Interviewer: The target is ribosomal protein S3AE, or possibly one domain of it, and the site mixes charged side chains with nonpolar patches. How does a small helical binder satisfy both? We begin from an 84-residue minibinder.

Target sequence: MWSQAHIHRYAASMNPPVKIRNPCPPGACDCERERLEAEDADRRILKLTRDAEITLLERLGRVESLEDLQHMQRRIFEQLGVRIEIAPGFNEVRTMRGISIVVEKKTGLCRKTRKLVASAIRSALEARPQIVYQLLNANDLLRDA

Starting binder: MSEAERVEQEKRWLREDIAEDLSIMRTYARQYPLDPEIVRELEELEREFPIVERRNDLEELRRMDERARELLDEAFEEAIRLAQ

Computed backbone of the complex, before any changes:
């Protein structure tokens, strides 16, 4: 005897679409997602689904040290192709407020997410000021060379 | 931070990164009929990881991390192709 439940189970055996990053609403941001259709495009950003984005932001908020922050910068670049620049400004005050956090534009990466990533990193630095001092000291030593 | 402390921290990151990559690849393999060679390599990594994790050797972890990352990129591209 065939039931509607049997029919649904059979149809569900077909290949489902890969869970990928959702597009932004039309005109909502500058990500140019349609350019990812090009044959040579870097599609790694598509791994950053809503759930992956939440996990990433939580992990960034938990960085423990300058080395941990640098590890996350490398992993984000390797996995997603996204560059994050964190450095003290040349003539900025020697505190948290003088630290620049820039998430570079990348095809498929919307402005909102770039802001959320930068905000998560700043939160982590505020929670663990020793990371800021490590960053500032490392730049001073390099200048003295 | 001492060199020993840096090494232990890197090993922890490598173990976490490898585990995450394997989990993602298993999700793709469950959803799609990936190339049998990709599935075989994934199964090999899944068998090796508990052993490499227990040995906790920096160079073994670094090598496995590179293998896992490369395989994940291949698995992801194939999964997208199969979804067409």
């Amino acid at each position: 005897m065939w039931s509607q439940a049997h029919i649904h189970r059979y149809a569900a055996s077909m290949n489902p679409p890969v869970k990928i990053r959702n597009p932004c609403p039309p005109g909502a941001c500058d990500c140019e997602r349609e350019r990812l259709e090009a044959e040579d495009a870097d599609r790694r950003i598509l791994k950053l689904t809503r759930d992956a984005e939440i996990t990433l932001l939580e992990r960034l908020g938990r960085v423990e040290s300058l080395e941990d922050l640098q590890h996350m910068q490398r992993r984000i670049f390797e996995q997603l192709g996204v560059r994050i620049e964190i450095a003290p400004g040349f003539n900025e005050v020697r505190t948290m407020r003088g630290i620049s956090i820039v998430v570079e534009k990348k095809t498929g990466l919307c402005r909102k997410t770039r802001k959320l990533v930068a905000s998560a990193i700043r939160s982590a630095l505020e929670a663990r000021p020793q990371i800021v001092y490590q960053l500032l000291n490392a730049n001073d030593l390099l200048r003295d060379a | 931070m001492s060199e020993a402390e840096r090494v232990e921290q890197e090993k922890r990151w490598l173990r976490e990164d490898i585990a995450e990559d394997l989990s993602i690849m298993r999700t793709y393999a469950r959803q799609y009929p990936l190339d049998p060679e990709i599935v075989r390599e994934l199964e090999e990594l899944e068998r090796e990881f508990p052993i490499v994790e227990r040995r906790n050797d920096l160079e073994e972890l670094r090598r496995m991390d590179e293998r896992a990352r490369e395989l994940l990129d291949e698995a992801f591209e194939e999964a997208i192709r199969l979804a067409q």

Designer: Every structure and binding outcome here is computed by a model, and none is measured. Each design is compared with the template, meaning the best design so far.

Interviewer: Binder Gln9, in helix 1, has no stable target contact. Is p.Gln9Leu predicted to be deleterious to binding?

Designer: Yes, deleterious. The model cannot place this variant reliably, so the reason is unclear. The starting template stays.

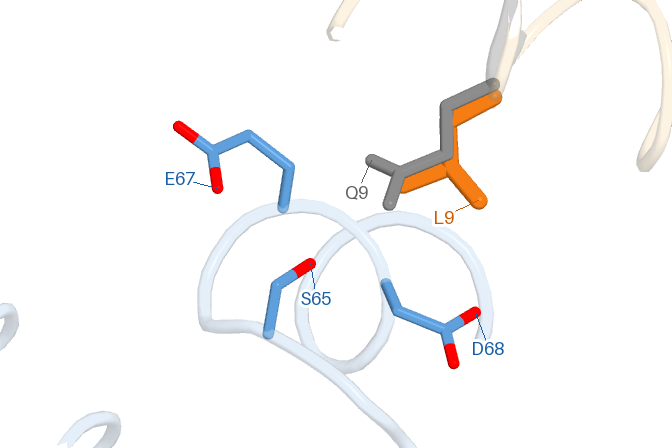
The p.Gln9Leu variant overlaid on the earlier pose near target Ser65, Glu67 and Asp68, with the old side chain gray, the new orange and target residues blue. Dashes in these pictures mark polar contacts in a single prediction; the text follows the consensus of the predictions, so the two can differ.

Interviewer: Binder Tyr28 in helix 1 and Tyr32 in a loop also lack stable contacts. With p.Tyr28Asn and p.Tyr32Arg together, is predicted binding stronger or weaker?

Designer: Stronger, and this becomes the template. The binder sits differently, with Arg32 against target Pro17 and Asn28 grazing Lys19 and Thr49. Neither substitution can take the credit alone.

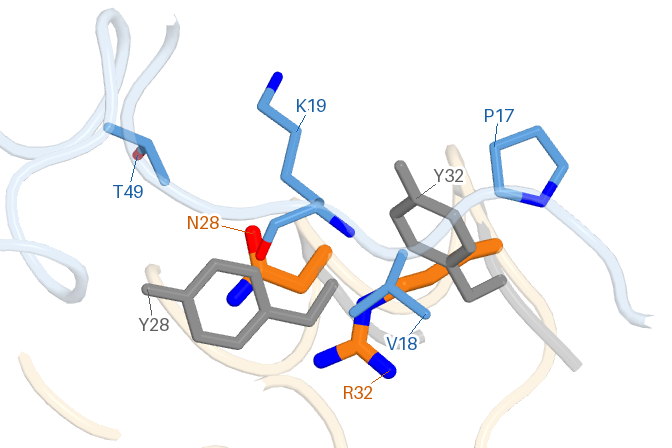
Substitutions p.Tyr28Asn and p.Tyr32Arg near target Pro17, Val18, Lys19 and Thr49, with the old binder overlaid on the new pose.

Interviewer: Binder Glu20, in helix 1, rests on target Thr55 and forms a salt bridge with Arg75. Is p.Glu20Phe likely to strengthen binding?

Designer: Yes, the predicted gain is large, and it carries forward. Phe20 lies against target Thr55 and Leu56, while binder Arg32 loses Pro17. Covering that nonpolar patch with a ring is probably worth more than the salt bridge.

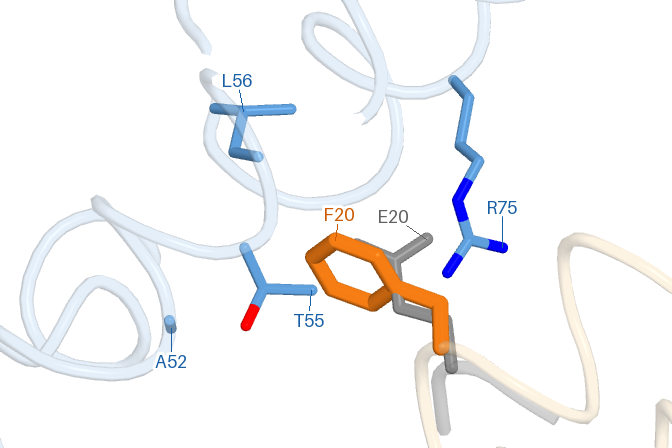
Substitution p.Glu20Phe with target Ala52, Thr55, Leu56 and Arg75.

Interviewer: In helix 3, binder Phe76 presses against target Ile20, Leu46 and Lys47. Does the model find p.Phe76Val deleterious?

Designer: Yes, severely. Val76 only brushes Leu46 and Lys47, and the pose moves. Valine is nonpolar but presumably too short to reach this surface well.

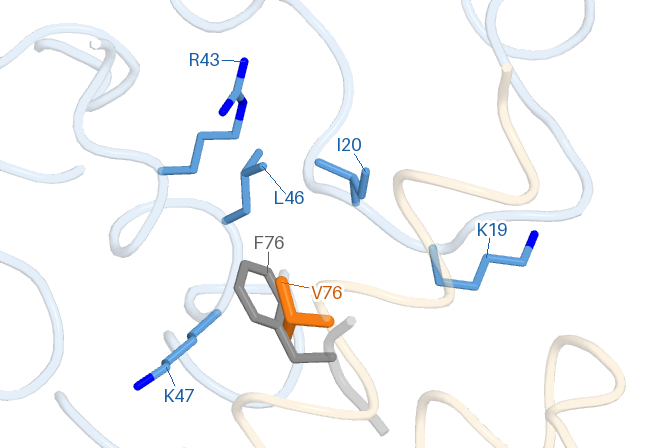
Substitution p.Phe76Val with target Lys19, Ile20, Arg43, Leu46 and Lys47.

Interviewer: Binder Asn28 now leans on target Lys19. Does p.Asn28Tyr, restoring the original residue, give stronger or weaker predicted binding?

Designer: Stronger, so it becomes the template. Tyr28 only skims target Ile20, Leu46, Lys47 and Thr49, but the binder shifts: Phe20 gains target Ala52, and Phe76 gains Arg43 and Arg44. The benefit may come from seating those rings better.

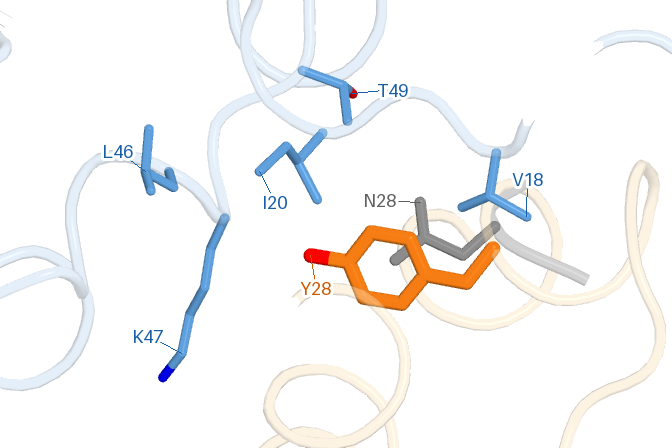
Substitution p.Asn28Tyr near target Val18, Ile20, Leu46, Lys47 and Thr49, with the old binder overlaid on the new pose.

Interviewer: Binder Arg69, in helix 3, sits near another positive charge, target Arg75. Is p.Arg69Tyr likely to strengthen binding?

Designer: No, it is predicted to weaken it greatly. Tyr69 meets target Gln79 and binder Asp65 pairs with Arg75, while binder Asp17 loses a backbone hydrogen bond to Arg75. Relieving the apparent repulsion brings no net benefit.

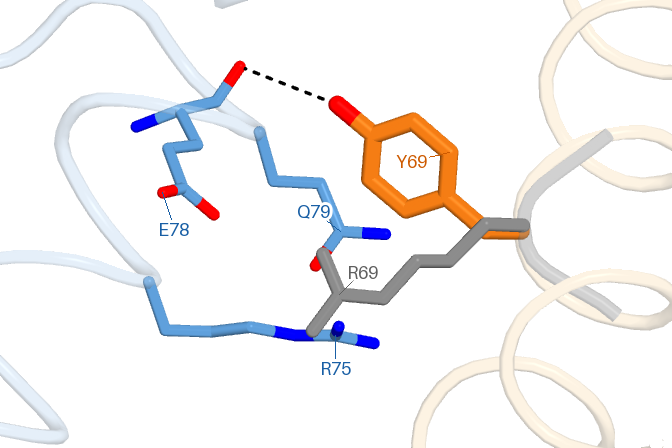
Substitution p.Arg69Tyr with target Arg75, Glu78 and Gln79.

Interviewer: Binder Phe76 now covers target Arg43, Arg44, Leu46 and Lys47. Is p.Phe76Leu expected to be deleterious?

Designer: No, it is neutral, and the template stays. Leu76 keeps Leu46 and Lys47. Binder Leu72 and Ile80 add packing there and Tyr28 hydrogen-bonds to the Leu46 backbone, though Phe20 loses target Leu56. Leucine seems large enough, with help from its neighbors.

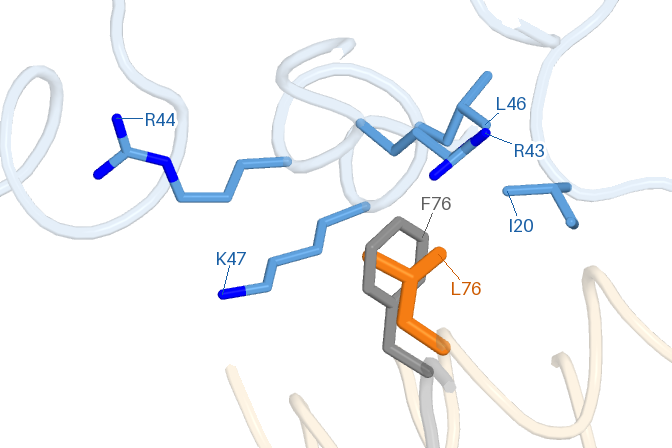
Substitution p.Phe76Leu with target Ile20, Arg43, Arg44, Leu46 and Lys47.

Interviewer: Back to binder Arg69, beside target Arg75. Is predicted binding stronger or weaker with p.Arg69Thr?

Designer: Much weaker. Thr69 has no lasting contact, although binder Ile80 gains target Leu46. Both a large and a small uncharged replacement fare badly, and the contacts do not explain why arginine is preferred.

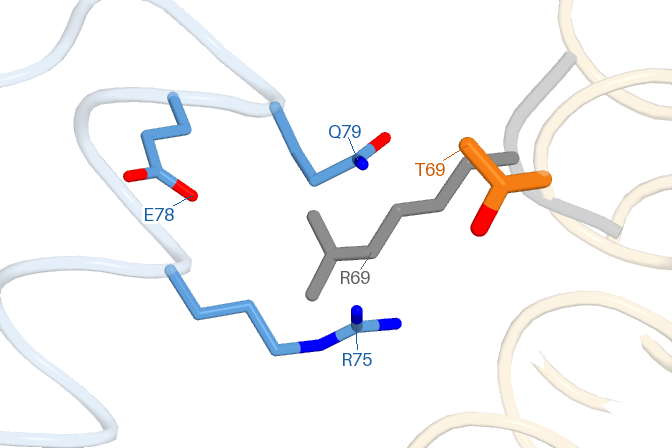
Substitution p.Arg69Thr with target Arg75, Glu78 and Gln79.

Interviewer: Binder Ile24, in helix 1, rests on target Ala52, and Ala79, in helix 3, grazes target Ile20. Are p.Ile24Leu and p.Ala79His together likely to strengthen binding?

Designer: No, the prediction is neutral, so neither is kept. Leu24 retains Ala52, as suits a similar side chain, and His79 finds no stable partner. Binder Phe20 loses target Leu56, and Ile80 loses Arg43, at no evident overall cost.

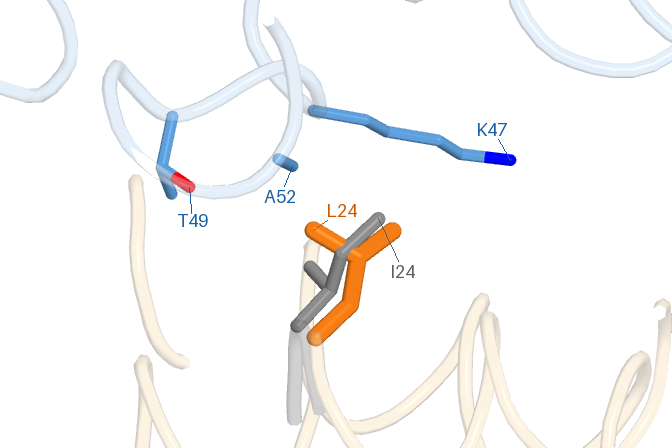
Substitution p.Ile24Leu with target Lys47, Thr49 and Ala52.

Interviewer: Would p.Phe76Tyr, adding a hydroxyl to the binder ring that covers target Arg43, Arg44, Leu46 and Lys47, be deleterious in the model?

Designer: Yes, strongly. Tyr76 hydrogen-bonds to the backbone of Arg43 and Arg44 and still contacts Arg43 and Lys47, but leaves Leu46. The pose moves, bringing binder Thr27 onto target Thr49. Accommodating the hydroxyl may pull the ring from its nonpolar seat.

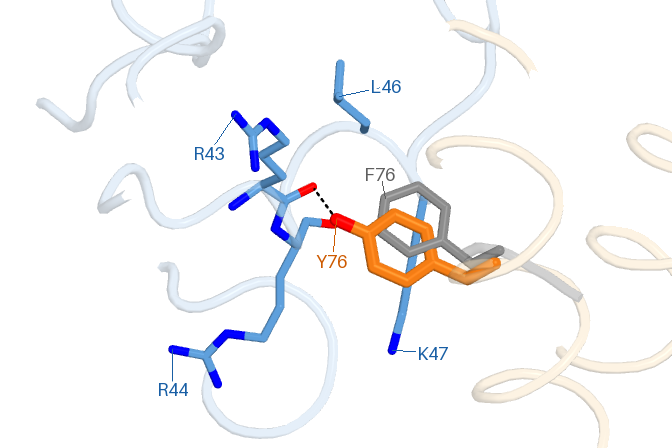
Substitution p.Phe76Tyr with target Arg43, Arg44, Leu46 and Lys47.

Interviewer: Binder Gln9 still lacks a stable partner. On the present template, does p.Gln9Leu make predicted binding stronger or weaker?

Designer: Neither; about equal, and it is not kept. Leu9 meets target Glu67, and binder Asp17 pairs with Arg59. This substitution hurts the starting design, so its effect apparently depends on the rest of the binder.

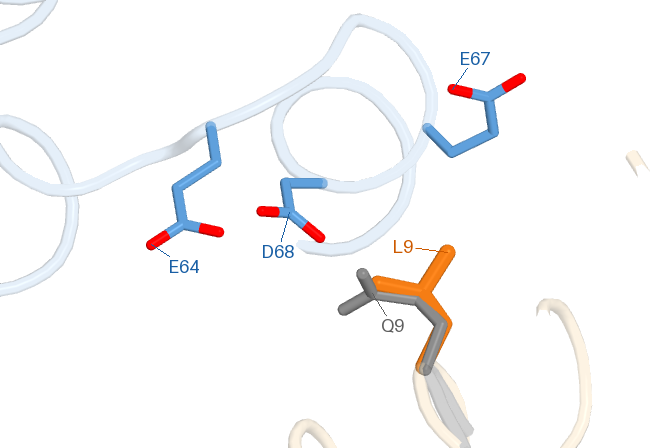
Substitution p.Gln9Leu with target Glu64, Glu67 and Asp68.

Interviewer: Binder Glu16, in helix 1, lies against target Arg59 and forms a salt bridge with it. Is p.Glu16Arg likely to strengthen binding?

Designer: No, probably neutral, and the template stands. Arg16 only brushes target Arg59 and Asp68. Binder Asp17 takes over the salt bridge to Arg59, which may cushion the charge reversal.

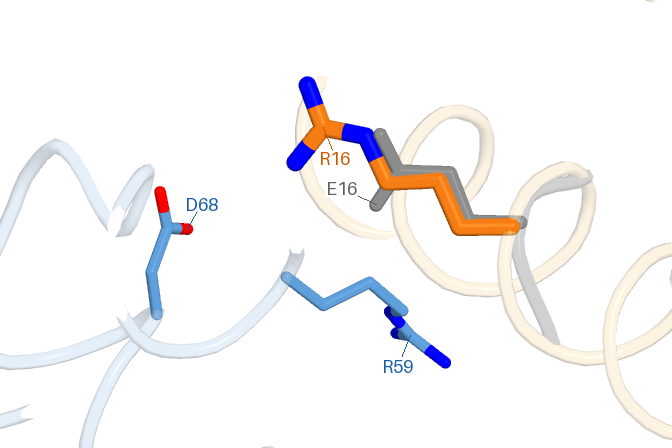
Substitution p.Glu16Arg with target Arg59 and Asp68.

Interviewer: Binder Gln31, in the loop, touches target Val18, while Phe76 covers Arg43, Arg44, Leu46 and Lys47. Is combining p.Gln31Phe and p.Phe76Leu predicted to be deleterious?

Designer: No, it is neutral and not adopted. Phe31 skims target Pro17 and Val18, and Leu76 holds Leu46 and Lys47. Binder Ile24 gains target Lys47, Arg69 gains Gln79, and Tyr28 bonds to the Leu46 backbone. Since p.Phe76Leu alone is neutral too, the loop ring seems to add little.

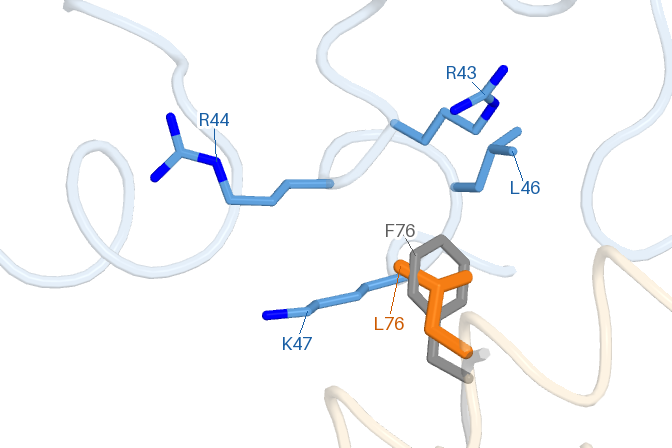
Substitution p.Phe76Leu in the paired design, with target Arg43, Arg44, Leu46 and Lys47.

Interviewer: What about p.Gln31Arg, at that same binder position against target Val18: stronger or weaker in the model?

Designer: About equal, leaving the template unchanged. Arg31 contacts target Pro16 instead. Binder Thr27 gains target Thr49, and Arg30 pairs with Asp51. This loop position appears tolerant.

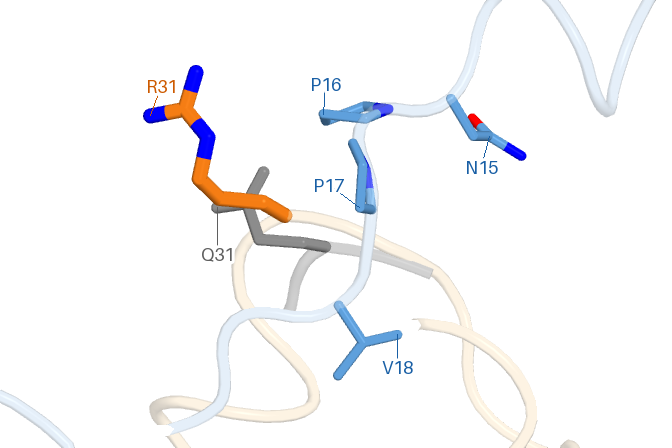
Substitution p.Gln31Arg with target Asn15, Pro16, Pro17 and Val18.

Interviewer: Is p.Glu16Asp, shortening the binder acid that rests on and pairs with target Arg59, likely to strengthen binding?

Designer: No, probably neutral, so Glu16 stays. Asp16 keeps the salt bridge without the packing. With arginine also tolerated, neither length nor charge seems decisive here.

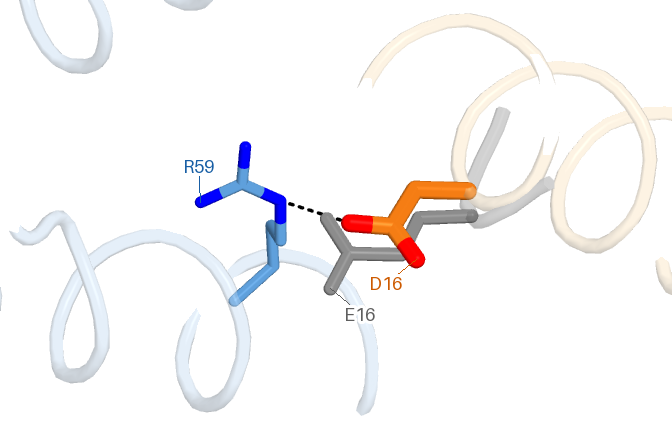
Substitution p.Glu16Asp with target Arg59.

Interviewer: Binder Leu82, in helix 3, has no stable target contact. Is p.Leu82Lys expected to be deleterious?

Designer: Yes, deleterious. Lys82 has no partner either, so contacts do not explain it. Leucine might support the binder's own fold, but that is a guess.

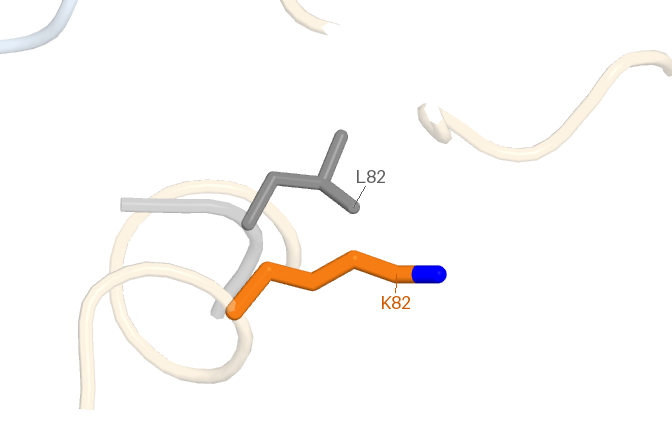
Substitution p.Leu82Lys, with no target residue near enough to draw.

Interviewer: Binder Trp13, in helix 1, lies across target Glu67, Asp68 and His71 and hydrogen-bonds to Asp68. Is predicted binding stronger or weaker with p.Trp13Leu?

Designer: Weaker. Leu13 keeps packing with Asp68 and His71 but loses Glu67 and the hydrogen bond, and binder Phe20 loses target Ala52. New contacts from binder Gln9, Asp17 and Arg30 do not compensate. Tryptophan probably suits this polar patch by combining a broad ring with a hydrogen-bond donor.

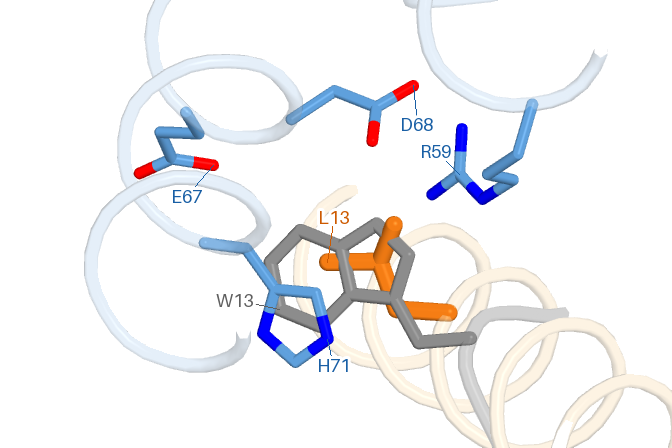
Substitution p.Trp13Leu with target Arg59, Glu67, Asp68 and His71.

Interviewer: Around binder Phe76, target Arg43, Arg44 and Lys47 are positive, while Leu46 is nonpolar. Is p.Phe76Glu likely to strengthen binding?

Designer: No, predicted binding falls sharply. Glu76 touches and pairs with Lys47 but gives up the others. A salt bridge apparently cannot replace nonpolar cover over Leu46 and the carbon chains of its charged neighbors.

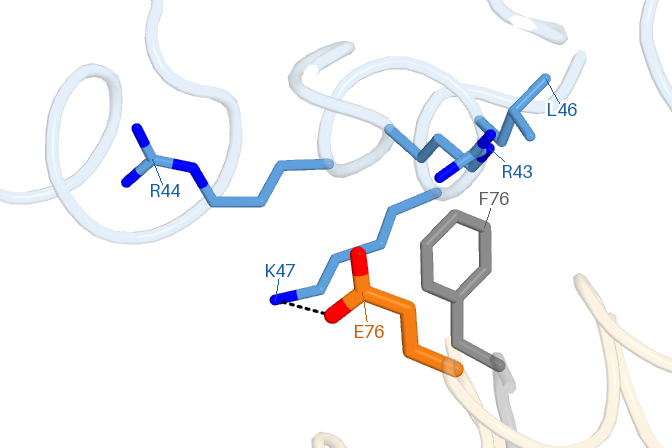
Substitution p.Phe76Glu with target Arg43, Arg44, Leu46 and Lys47.

Interviewer: And is p.Phe76Arg, replacing the same binder ring over target Arg43, Arg44, Leu46 and Lys47, predicted to be deleterious?

Designer: Yes, severely. No reliable pose emerges, so there are no contacts to interpret. Repulsion is plausible, but the failure of glutamate suggests that losing nonpolar bulk matters with either charge.

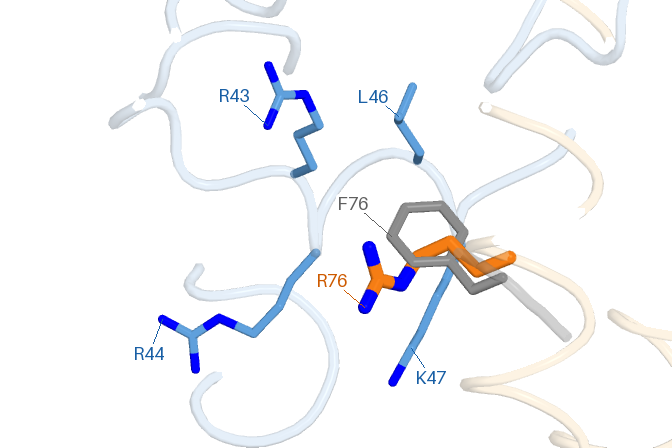
Substitution p.Phe76Arg with target Arg43, Arg44, Leu46 and Lys47.

Interviewer: Which design comes out best overall?

Designer: The template carrying p.Glu20Phe and p.Tyr32Arg, with Tyr28 restored. Its predicted binding is far better than the start's, and its interface is modelled with confidence.

Best binder: MSEAERVEQEKRWLREDIAFDLSIMRTYARQRPLDPEIVRELEELEREFPIVERRNDLEELRRMDERARELLDEAFEEAIRLAQ

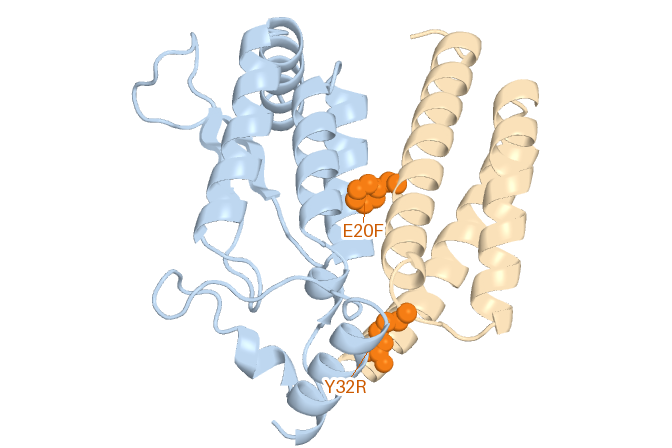
The whole final complex, with the target pale blue, the binder pale orange and side chains that differ from the start as orange spheres.

Interviewer: So what does this target want from a binder?

Designer: The predictions favor large side chains at three binder positions: phenylalanine at 20 over target Ala52, Thr55 and Leu56; tryptophan at 13 across Glu67, Asp68 and His71; and phenylalanine or leucine at 76 against Leu46 and Lys47. They prefer Tyr28 to asparagine, and favor keeping Arg69 and Leu82 for reasons the contacts leave open.

Modelled salt bridges surround this core, joining binder Arg12 to target Glu64, Glu16 to Arg59, Asp17 and Asp21 to Arg75, and Asp73 to Lys47. Of these, only position 16 is varied, and like position 31 it is tolerant. Binder Arg32 rests on target Pro17, though its own contribution is never isolated.

The predictions argue against a small, charged or hydroxyl-bearing side chain at 76, against trading nonpolar packing for a salt bridge, and against removing a like charge merely because it looks unfavorable.